Biochemist: The target is a bacterial antibiotic biosynthesis monooxygenase: MERPVILERAIFAIKPGQAKDFEAAFAKAGPLIRAAKGCVQADMRPGIENPDSYILLVLWESVDDHMKGFRESPAFTEWRALLGPHFASPPAMEHYAEPL

The starting antibody Fv, numbered sequentially along each chain, is: VH: EVQLVQSGAEVKKPGESLKISCKGSGYNFAYSFIGWVRQMPGKGLEWMGVIYPADSDTRYSPSFQGQVTISADKSISTAYLQWSSLKASDTAMYYCARDLFDYFFGYIDPDPVVWGKGTTVTVSS VL: QSVLTQPPSASGTPGQRVTISCSGSSSNIGSQSVYWYQQLPGTAPKLFIYRNSNRRSGVPDRFSGSKSGTSASLAISGLRSEDEADYYCAAVDSSLFTLVFGTGTKVTVL

Predicted structure:
């Protein structure tokens, strides 16, 4: 890895019956976070054991690029509007340091 | 440098309406959550609800749903808490706070958490 | 309605350790991070501990937080007179989609 990055990990619990709609919403929302300053990579994956659970893994150059840059932007407003209606509960989100 | 300035103390009678304000400065007001907290005299903190000013998305505690109105005017960086008909039991200190609760993230970032100094509301006949 | 339960008071002499409990449920403390606020008399609350155990910038390291199961704890080691305040735990409740505060604990320095 040429440059250390931090990892955002977010777990989304989706309302029963809305997984397909959530995936369609992410198809529109994904470009918003991927275009954010400091976003290196962003991938959303459905759970295998729990198909209504999703994990978002985002590589950021810094926590501030996520929490101040993206979160405090018009792109985040649109991100919320697209994804939020599908949440069964508040997402569980944490940041992790650079790889060992 | 981040500040929340709340409107002055209010003395009211039961049945009167009231709108108190919270003006934010030193940050992008539209893209941060503003929450409201009640503290009755000698009592603890109660979360009332939150607004995201950019799209006016608003969420209330079940205890306060239908009891108050939370709103914002992002053009003047101001959030509001409003009663259509005050009760004596509305006598309390009311705080606004930036990013106290981001219900969408489920995560409270310590850096942006800022509280106003509070507005005392007294409702008595 | 979801409430986090704290003892109404705790006390100690200067230099002692004081511990404040916060009891919740699986929908809040059991699944969500715990936050702690200090409120000095006549002032707005201040965030001291976030995400169970992390101190906010400027908070003395004699303050520590922990969580186990559906309960959390704030400890103040080396108690000082300036620590006399009300302390509140807080957590998101995932079933209600709300923030909930604890009932509050008044710490007295004897």
């Amino acid at each position: 890895m040429e440059r250390p990055v931090i990892l955002e990990r977010a777990i989304f619990a989706i309302k029963p019956g809305q997984a397909k709609d959530f995936e369609a919403a992410f198809a529109k929302a994904g470009p918003l976070i991927r275009a954010a300053k400091g976003c290196v990579q962003a991938d959303m994956r459905p759970g295998i054991e729990n198909p209504d659970s999703y994990i978002l893994l985002v590589l950021w150059e810094s926590v501030d690029d996520h929490m101040k840059g993206f979160r405090e932007s018009p792109a985040f407003t649109e991100w919320r509007a697209l994804l939020g209606p599908h949440f069964a509960s508040p997402p569980a989100m944490e940041h992790y340091a650079e790889p060992l | 440098e981040v500040q929340l300035v709340q409107s002055g103390a209010e003395v009211k009678k039961p049945g009167e309406s009231l709108k108190i304000s919270c003006k934010g400065s030193g940050y992008n007001f539209a893209y941060s959550f503003i929450g409201w907290v009640r503290q009755m005299p000698g009592k603890g903190l109660e979360w009332m609800g939150v607004i995201y000013p950019a799209d006016s998305d608003t969420r209330y505690s079940p205890s306060f749903q239908g009891q108050v109105t939370i709103s914002a005017d992002k053009s003047i960086s101001t959030a509001y808490l409003q009663w259509s008909s005050l009760k004596a039991s509305d006598t309390a200190m009311y705080y606004c706070a930036r990013d106290l609760f981001d219900y969408f993230f489920g995560y409270i970032d310590p850096d942006p958490v800022v509280w106003g100094k509070g507005t005392t509301v007294t409702v008595s006949s | 309605q979801s409430v986090l339960t704290q003892p109404p008071s705790a006390s100690g002499t200067p230099g002692q350790r004081v511990t404040i409990s916060c009891s919740g449920s699986s929908s809040n403390i059991g699944s969500q991070s715990v936050y702690w606020y200090q409120q000095l008399p006549g002032t707005a609350p201040k965030l001291f501990i976030y995400r169970n155990s992390n101190r906010r910038s400027g908070v003395p390291d004699r303050f520590s937080g922990s969580k186990s199961g559906t309960s959390a704890s704030l400890a103040i080691s080396g108690l000082r007179s300036e620590d006399e305040a009300d302390y509140y735990c807080a957590a998101v409740d995932s079933s209600l989609f709300t923030l909930v505060f604890g009932t509050g604990t008044k710490v007295t320095v004897l």

Where do they meet?

Structural biologist: The site spans target helices, including H66, R71, F76 and R80, and a loop and strand from F87 to M93. Heavy-chain aspartates pair with both arginines, while heavy-chain CDR3 lays aromatic rings against target M67 and M93. All structures and binding outcomes here are predicted, not measured.

Biochemist: What comes of heavy-chain Y to F at position 103 and P to K at 112, with light-chain S to T at 94?

Structural biologist: Heavy-chain Y103 hydrogen-bonds to target R80, heavy-chain P112 has no steady contact, and light-chain S94 grazes target S89 and P90. Predicted affinity rises sharply, making this the working design. The lysine forms a salt bridge with target E72, and heavy-chain F105 gains a backbone bond to target M93. Either may help, though no change is isolated.

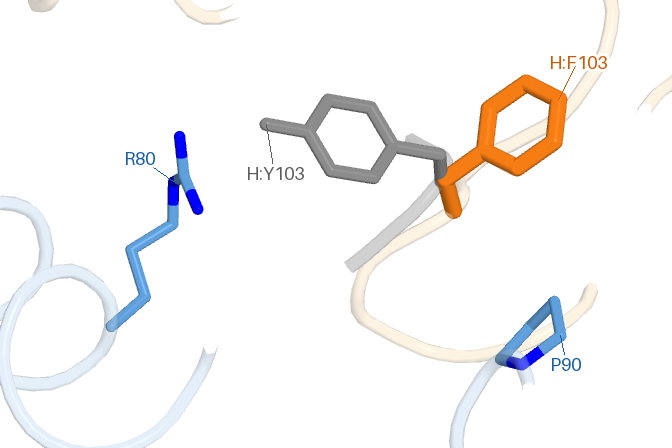
Heavy-chain Y to F at position 103, old side chain gray and new orange, with target R80 and P90 in blue. Here and below, any dashes link polar atoms that lie close in one sampled model; the discussion ignores those that don't recur across predictions.

Biochemist: And heavy-chain Y to G at position 52 and G to L at 106, with light-chain F to L at 97?

Structural biologist: The tyrosine contacts target R71 and R80, the glycine pairs backbones with target P91, and the phenylalanine covers target A88 to P90. The predicted loss is large. No reliable pose emerges, so contacts cannot explain it.

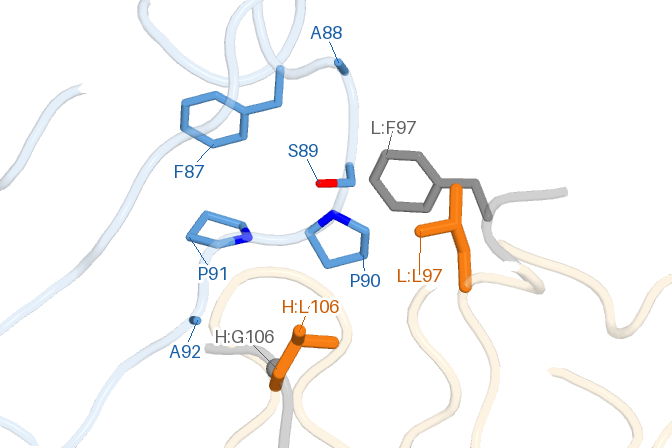
Light-chain F to L at position 97 and heavy-chain G to L at 106, beside target F87 through A92.

Biochemist: What about heavy-chain F to S at position 104?

Structural biologist: That CDR3 ring rests against target R71, F76 and R80. The change is predicted to boost binding and joins the working design. Serine hydrogen-bonds to target R80, suggesting that a small polar group suits this spot beside the arginine better than a bulky ring.

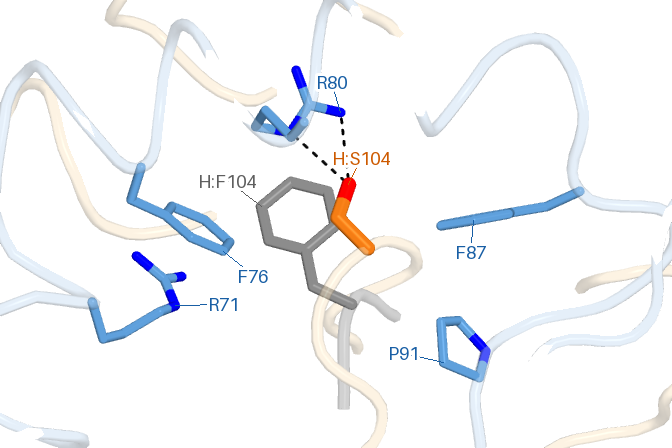
Heavy-chain F to S at position 104, with target R71, F76 and R80.

Biochemist: Heavy-chain D to E at position 109?

Structural biologist: The aspartate only brushes target M67. Predicted affinity is essentially level, so the working design stays. The longer glutamate packs against that methionine, but a backbone bond between heavy-chain G106 and target M93 disappears, perhaps offsetting it.

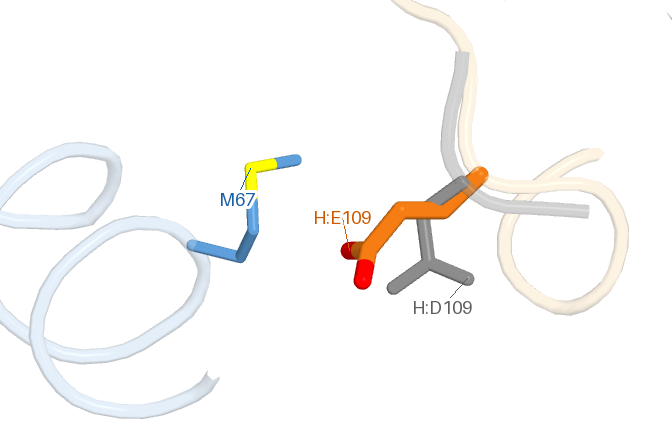
Heavy-chain D to E at position 109, beside target M67.

Biochemist: Take heavy-chain F to Y at position 33, D to W at 55 and G to Y at 106.

Structural biologist: The phenylalanine skims target R71 and R80, the aspartate salt-bridges the latter, and the glycine bonds to the backbone of target M93. Predicted affinity falls steeply, with no dependable pose. Lost charge pairing or crowding could be responsible.

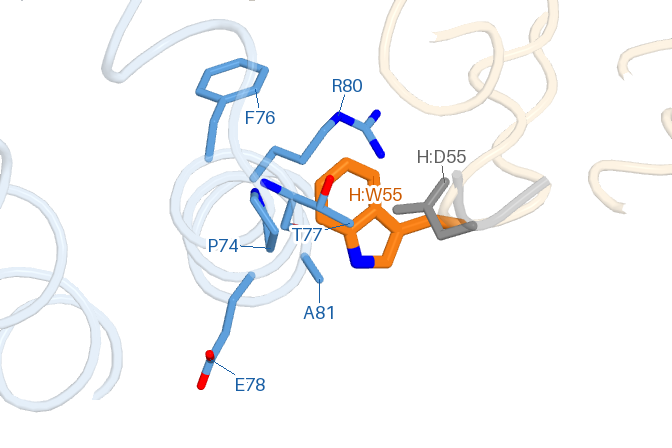
Heavy-chain D to W at position 55, overlaid on the earlier pose near target T77 and R80.

Biochemist: How about heavy-chain Y to I at position 52, D to M at 55 and D to G at 109?

Structural biologist: The first two, in CDR2, contact target T77 and R80; the third grazes target M67. This variant brings a large predicted loss. Its placement is uncertain, but removing polar partners from that helix may be costly.

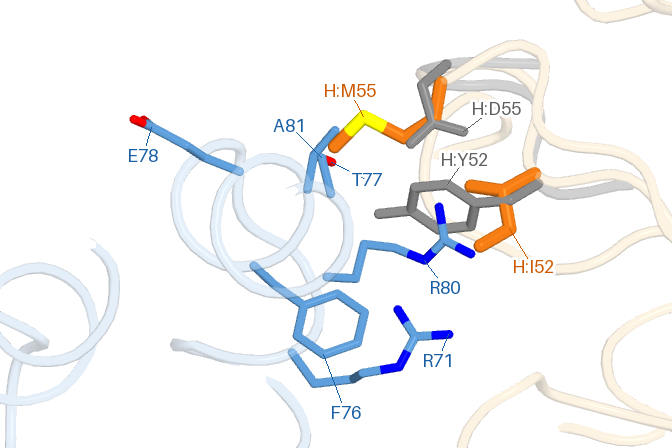
Heavy-chain Y to I at position 52 and D to M at 55, overlaid on the earlier pose near target T77 and R80.

Biochemist: And heavy-chain Y to H at position 31 and Y to S at 52, with light-chain F to W at 97?

Structural biologist: These rings cover target E72 to P74, the helix around F76, and F87 to P90, respectively. The combination is predicted to diminish binding greatly and yields no trustworthy pose. Each variant replacing heavy-chain Y52 fares badly, which suggests it matters, though other changes always accompany it.

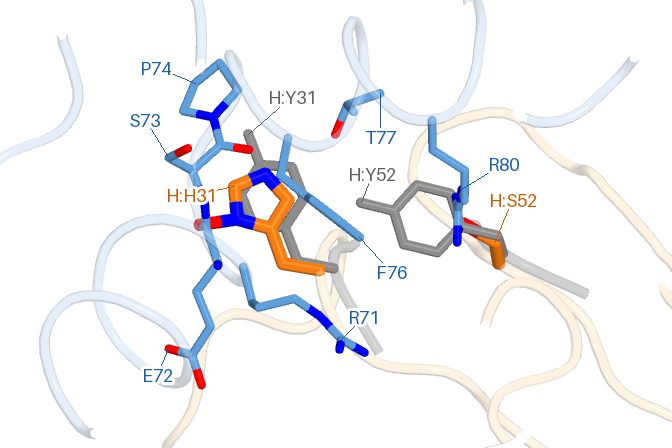
Heavy-chain Y to H at position 31 and Y to S at 52, with target R71, E72 and T77.

Biochemist: What does heavy-chain Y to F at position 31 do?

Structural biologist: This CDR1 tyrosine lies against target E72, S73 and P74, its backbone bonded to target R71. Predicted affinity hardly moves, and tyrosine stays. Phenylalanine keeps those contacts, so the hydroxyl seems dispensable.

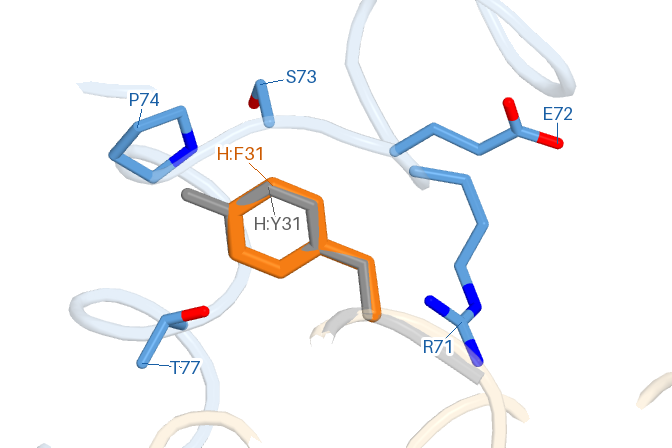
Heavy-chain Y to F at position 31, beside target R71 through P74.

Biochemist: Consider heavy-chain F to Y at positions 33 and 105, with light-chain T to N at 94.

Structural biologist: Heavy-chain F33 skims both target arginines, heavy-chain F105 nestles among target H66, M67, R71, F76 and M93, and the threonine meets target S89. A predicted gain makes this the working design. Heavy-chain Y105 keeps the packing and adds a hydrogen bond to target H66, plus a backbone bond to target M93. A hydroxyl reaching histidine in a largely hydrophobic pocket is a plausible reason, but the other changes may contribute.

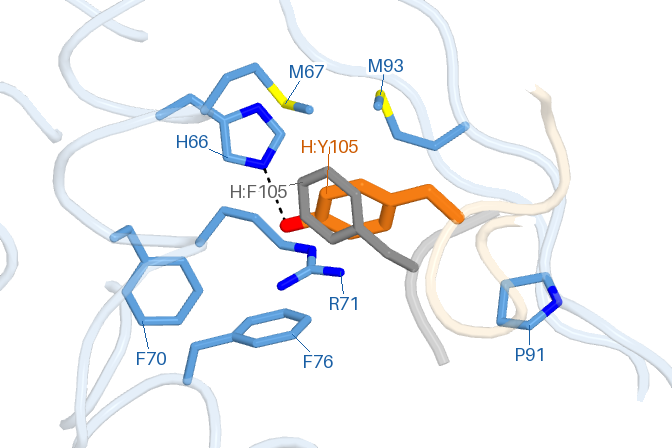
Heavy-chain F to Y at position 105, among target H66, M67, F76 and M93.

Biochemist: What of heavy-chain Y to F at positions 33 and 105, with light-chain N to S at 94?

Structural biologist: The first tyrosine brushes the target arginines, the second bonds to target H66, and the asparagine touches target S89. Predicted affinity falls sharply. Heavy-chain F105 still fills the pocket but lacks the bonds to target H66 and M93, and serine only grazes the target loop. Both differences may count.

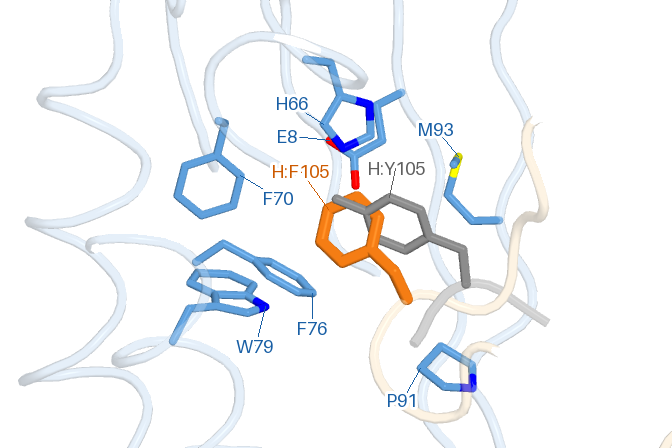
Heavy-chain Y to F at position 105, with target H66, F76 and M93.

Biochemist: Heavy-chain Y to N at position 31?

Structural biologist: The ring now rests on target E72 and S73. The result is a predicted loss. Asparagine adds hydrogen bonds to target E72 but leaves target S73, so broad packing seems worth more here than polar bonds that compete with water.

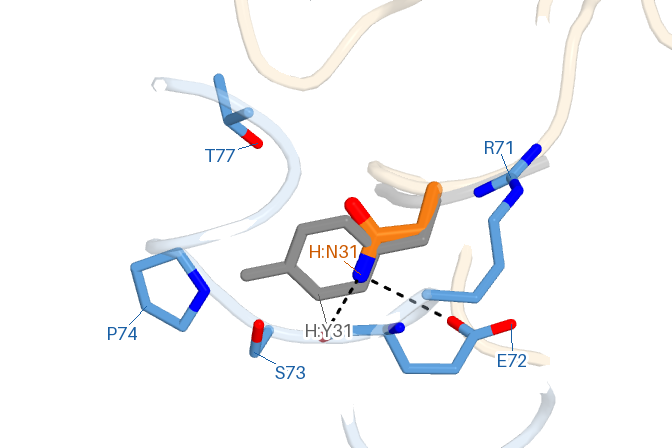
Heavy-chain Y to N at position 31, near target E72 and S73.

Biochemist: And heavy-chain Y to F at position 31, F to Y at 103 and Y to F at 105?

Structural biologist: In order, the old residues cover target E72 and S73, graze target P90 and P91, and bond to target H66 and M93. Together the changes are predicted to diminish binding. Heavy-chain Y103 regains its bond to target R80, but that may not repay the bonds lost at heavy-chain 105.

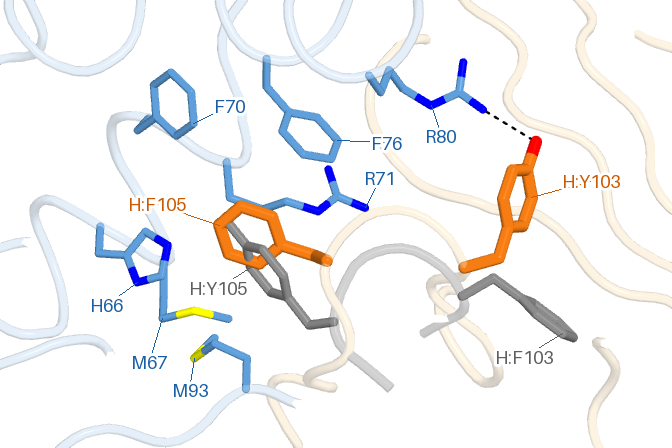
Heavy-chain Y to F at position 105 and F to Y at 103, with target H66, R80 and M93.

Biochemist: What follows from heavy-chain Y to D at position 33, S to Q at 104 and G to F at 106?

Structural biologist: The tyrosine skims the target arginines, serine bonds to target R80, and glycine pairs with the backbone of target P91. There is a large predicted loss. Glutamine and phenylalanine make packing contacts without either bond, and light-chain F97 loses target F87 and A88. Added bulk probably disturbs the fit of heavy-chain CDR3.

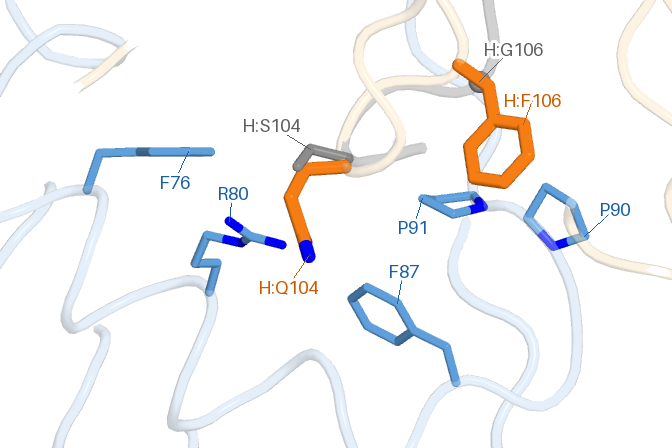
Heavy-chain S to Q at position 104 and G to F at 106, near target R80, P90 and P91.

Biochemist: Heavy-chain Y to E at position 31?

Structural biologist: Tyrosine lies against target E72 and S73. Predicted affinity falls. Glutamate hydrogen-bonds to target T77 but gives up target S73. The missing ring again seems the likely cause, perhaps compounded by repulsion from target E72.

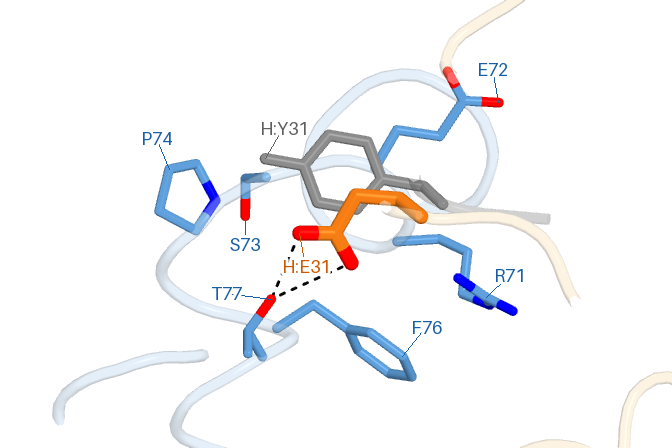
Heavy-chain Y to E at position 31, with target E72, S73 and T77.

Biochemist: How about heavy-chain F to Y at position 101 and K to P at 112, with light-chain N to S at 94?

Structural biologist: The phenylalanine sits on target P90, the lysine now only brushes target E72, and the asparagine meets target S89. This is predicted to diminish binding severely. Tyrosine keeps the ring's contact, proline has no steady partner, and serine touches lightly. These modest shifts don't explain so large an effect.

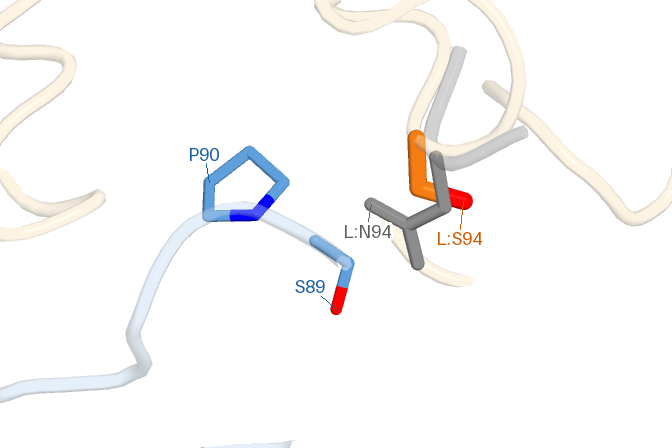
Light-chain N to S at position 94, beside target S89 and P90.

Biochemist: And heavy-chain Y to F at positions 33 and 105, with S to F at 104?

Structural biologist: The first tyrosine grazes the target arginines, the second bonds to target H66 and M93, and serine bonds to target R80. Predicted affinity falls a long way. Heavy-chain F104 packs widely, reaching target W79 and F87, but those hydrogen bonds vanish. Extra hydrophobic contact apparently cannot replace them.

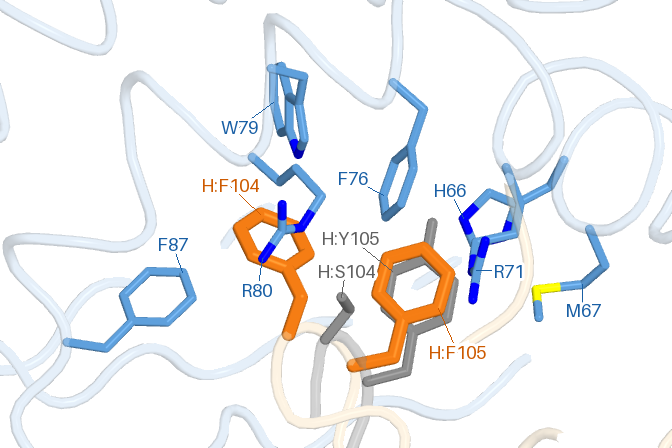
Heavy-chain Y to F at position 105 and S to F at 104, among target H66, F76, W79 and R80.

Biochemist: Which design comes out best overall?

Structural biologist: The working design carrying heavy-chain Y33, F103, S104, Y105 and K112 with light-chain N94. It shows a large predicted gain over the start and a confidently modelled interface. Its sequence is: VH: EVQLVQSGAEVKKPGESLKISCKGSGYNFAYSYIGWVRQMPGKGLEWMGVIYPADSDTRYSPSFQGQVTISADKSISTAYLQWSSLKASDTAMYYCARDLFDFSYGYIDPDKVVWGKGTTVTVSS VL: QSVLTQPPSASGTPGQRVTISCSGSSSNIGSQSVYWYQQLPGTAPKLFIYRNSNRRSGVPDRFSGSKSGTSASLAISGLRSEDEADYYCAAVDNSLFTLVFGTGTKVTVL

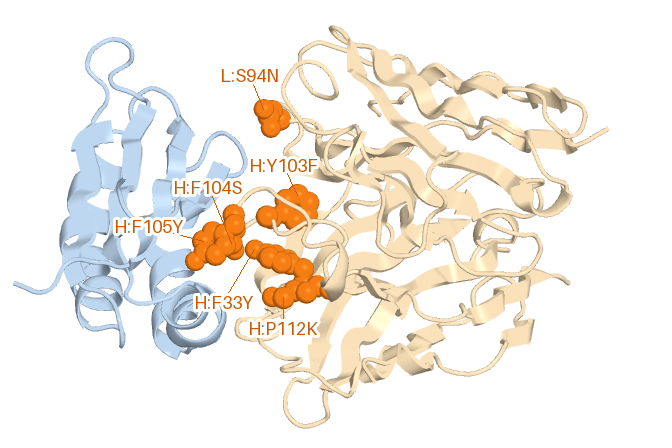
The final complex, target pale blue and binder pale orange, with side chains that differ from the start as orange spheres.

Biochemist: So what does this target want from a binder?

Structural biologist: The predictions favor acidic and hydrogen-bonding partners for its arginines: heavy-chain D102 and Y52 for target R71, and heavy-chain D55, D57 and a small serine at 104 for target R80. They favor tyrosine at heavy-chain 105, filling the pocket and reaching target H66, followed by glycine pairing with the target backbone and a ring against target M67 and M93. At the edges, they favor tyrosine or phenylalanine at heavy-chain 31, and light-chain N94 and F97 along the target's F87 to P90 loop.

They disfavor asparagine or glutamate at heavy-chain 31 and phenylalanine at heavy-chain 104. Bulk at heavy-chain 106 and replacement of heavy-chain Y52 or D55 also look costly, though that evidence, like the support for heavy-chain Y105 and the light-chain residues, comes only from combined changes.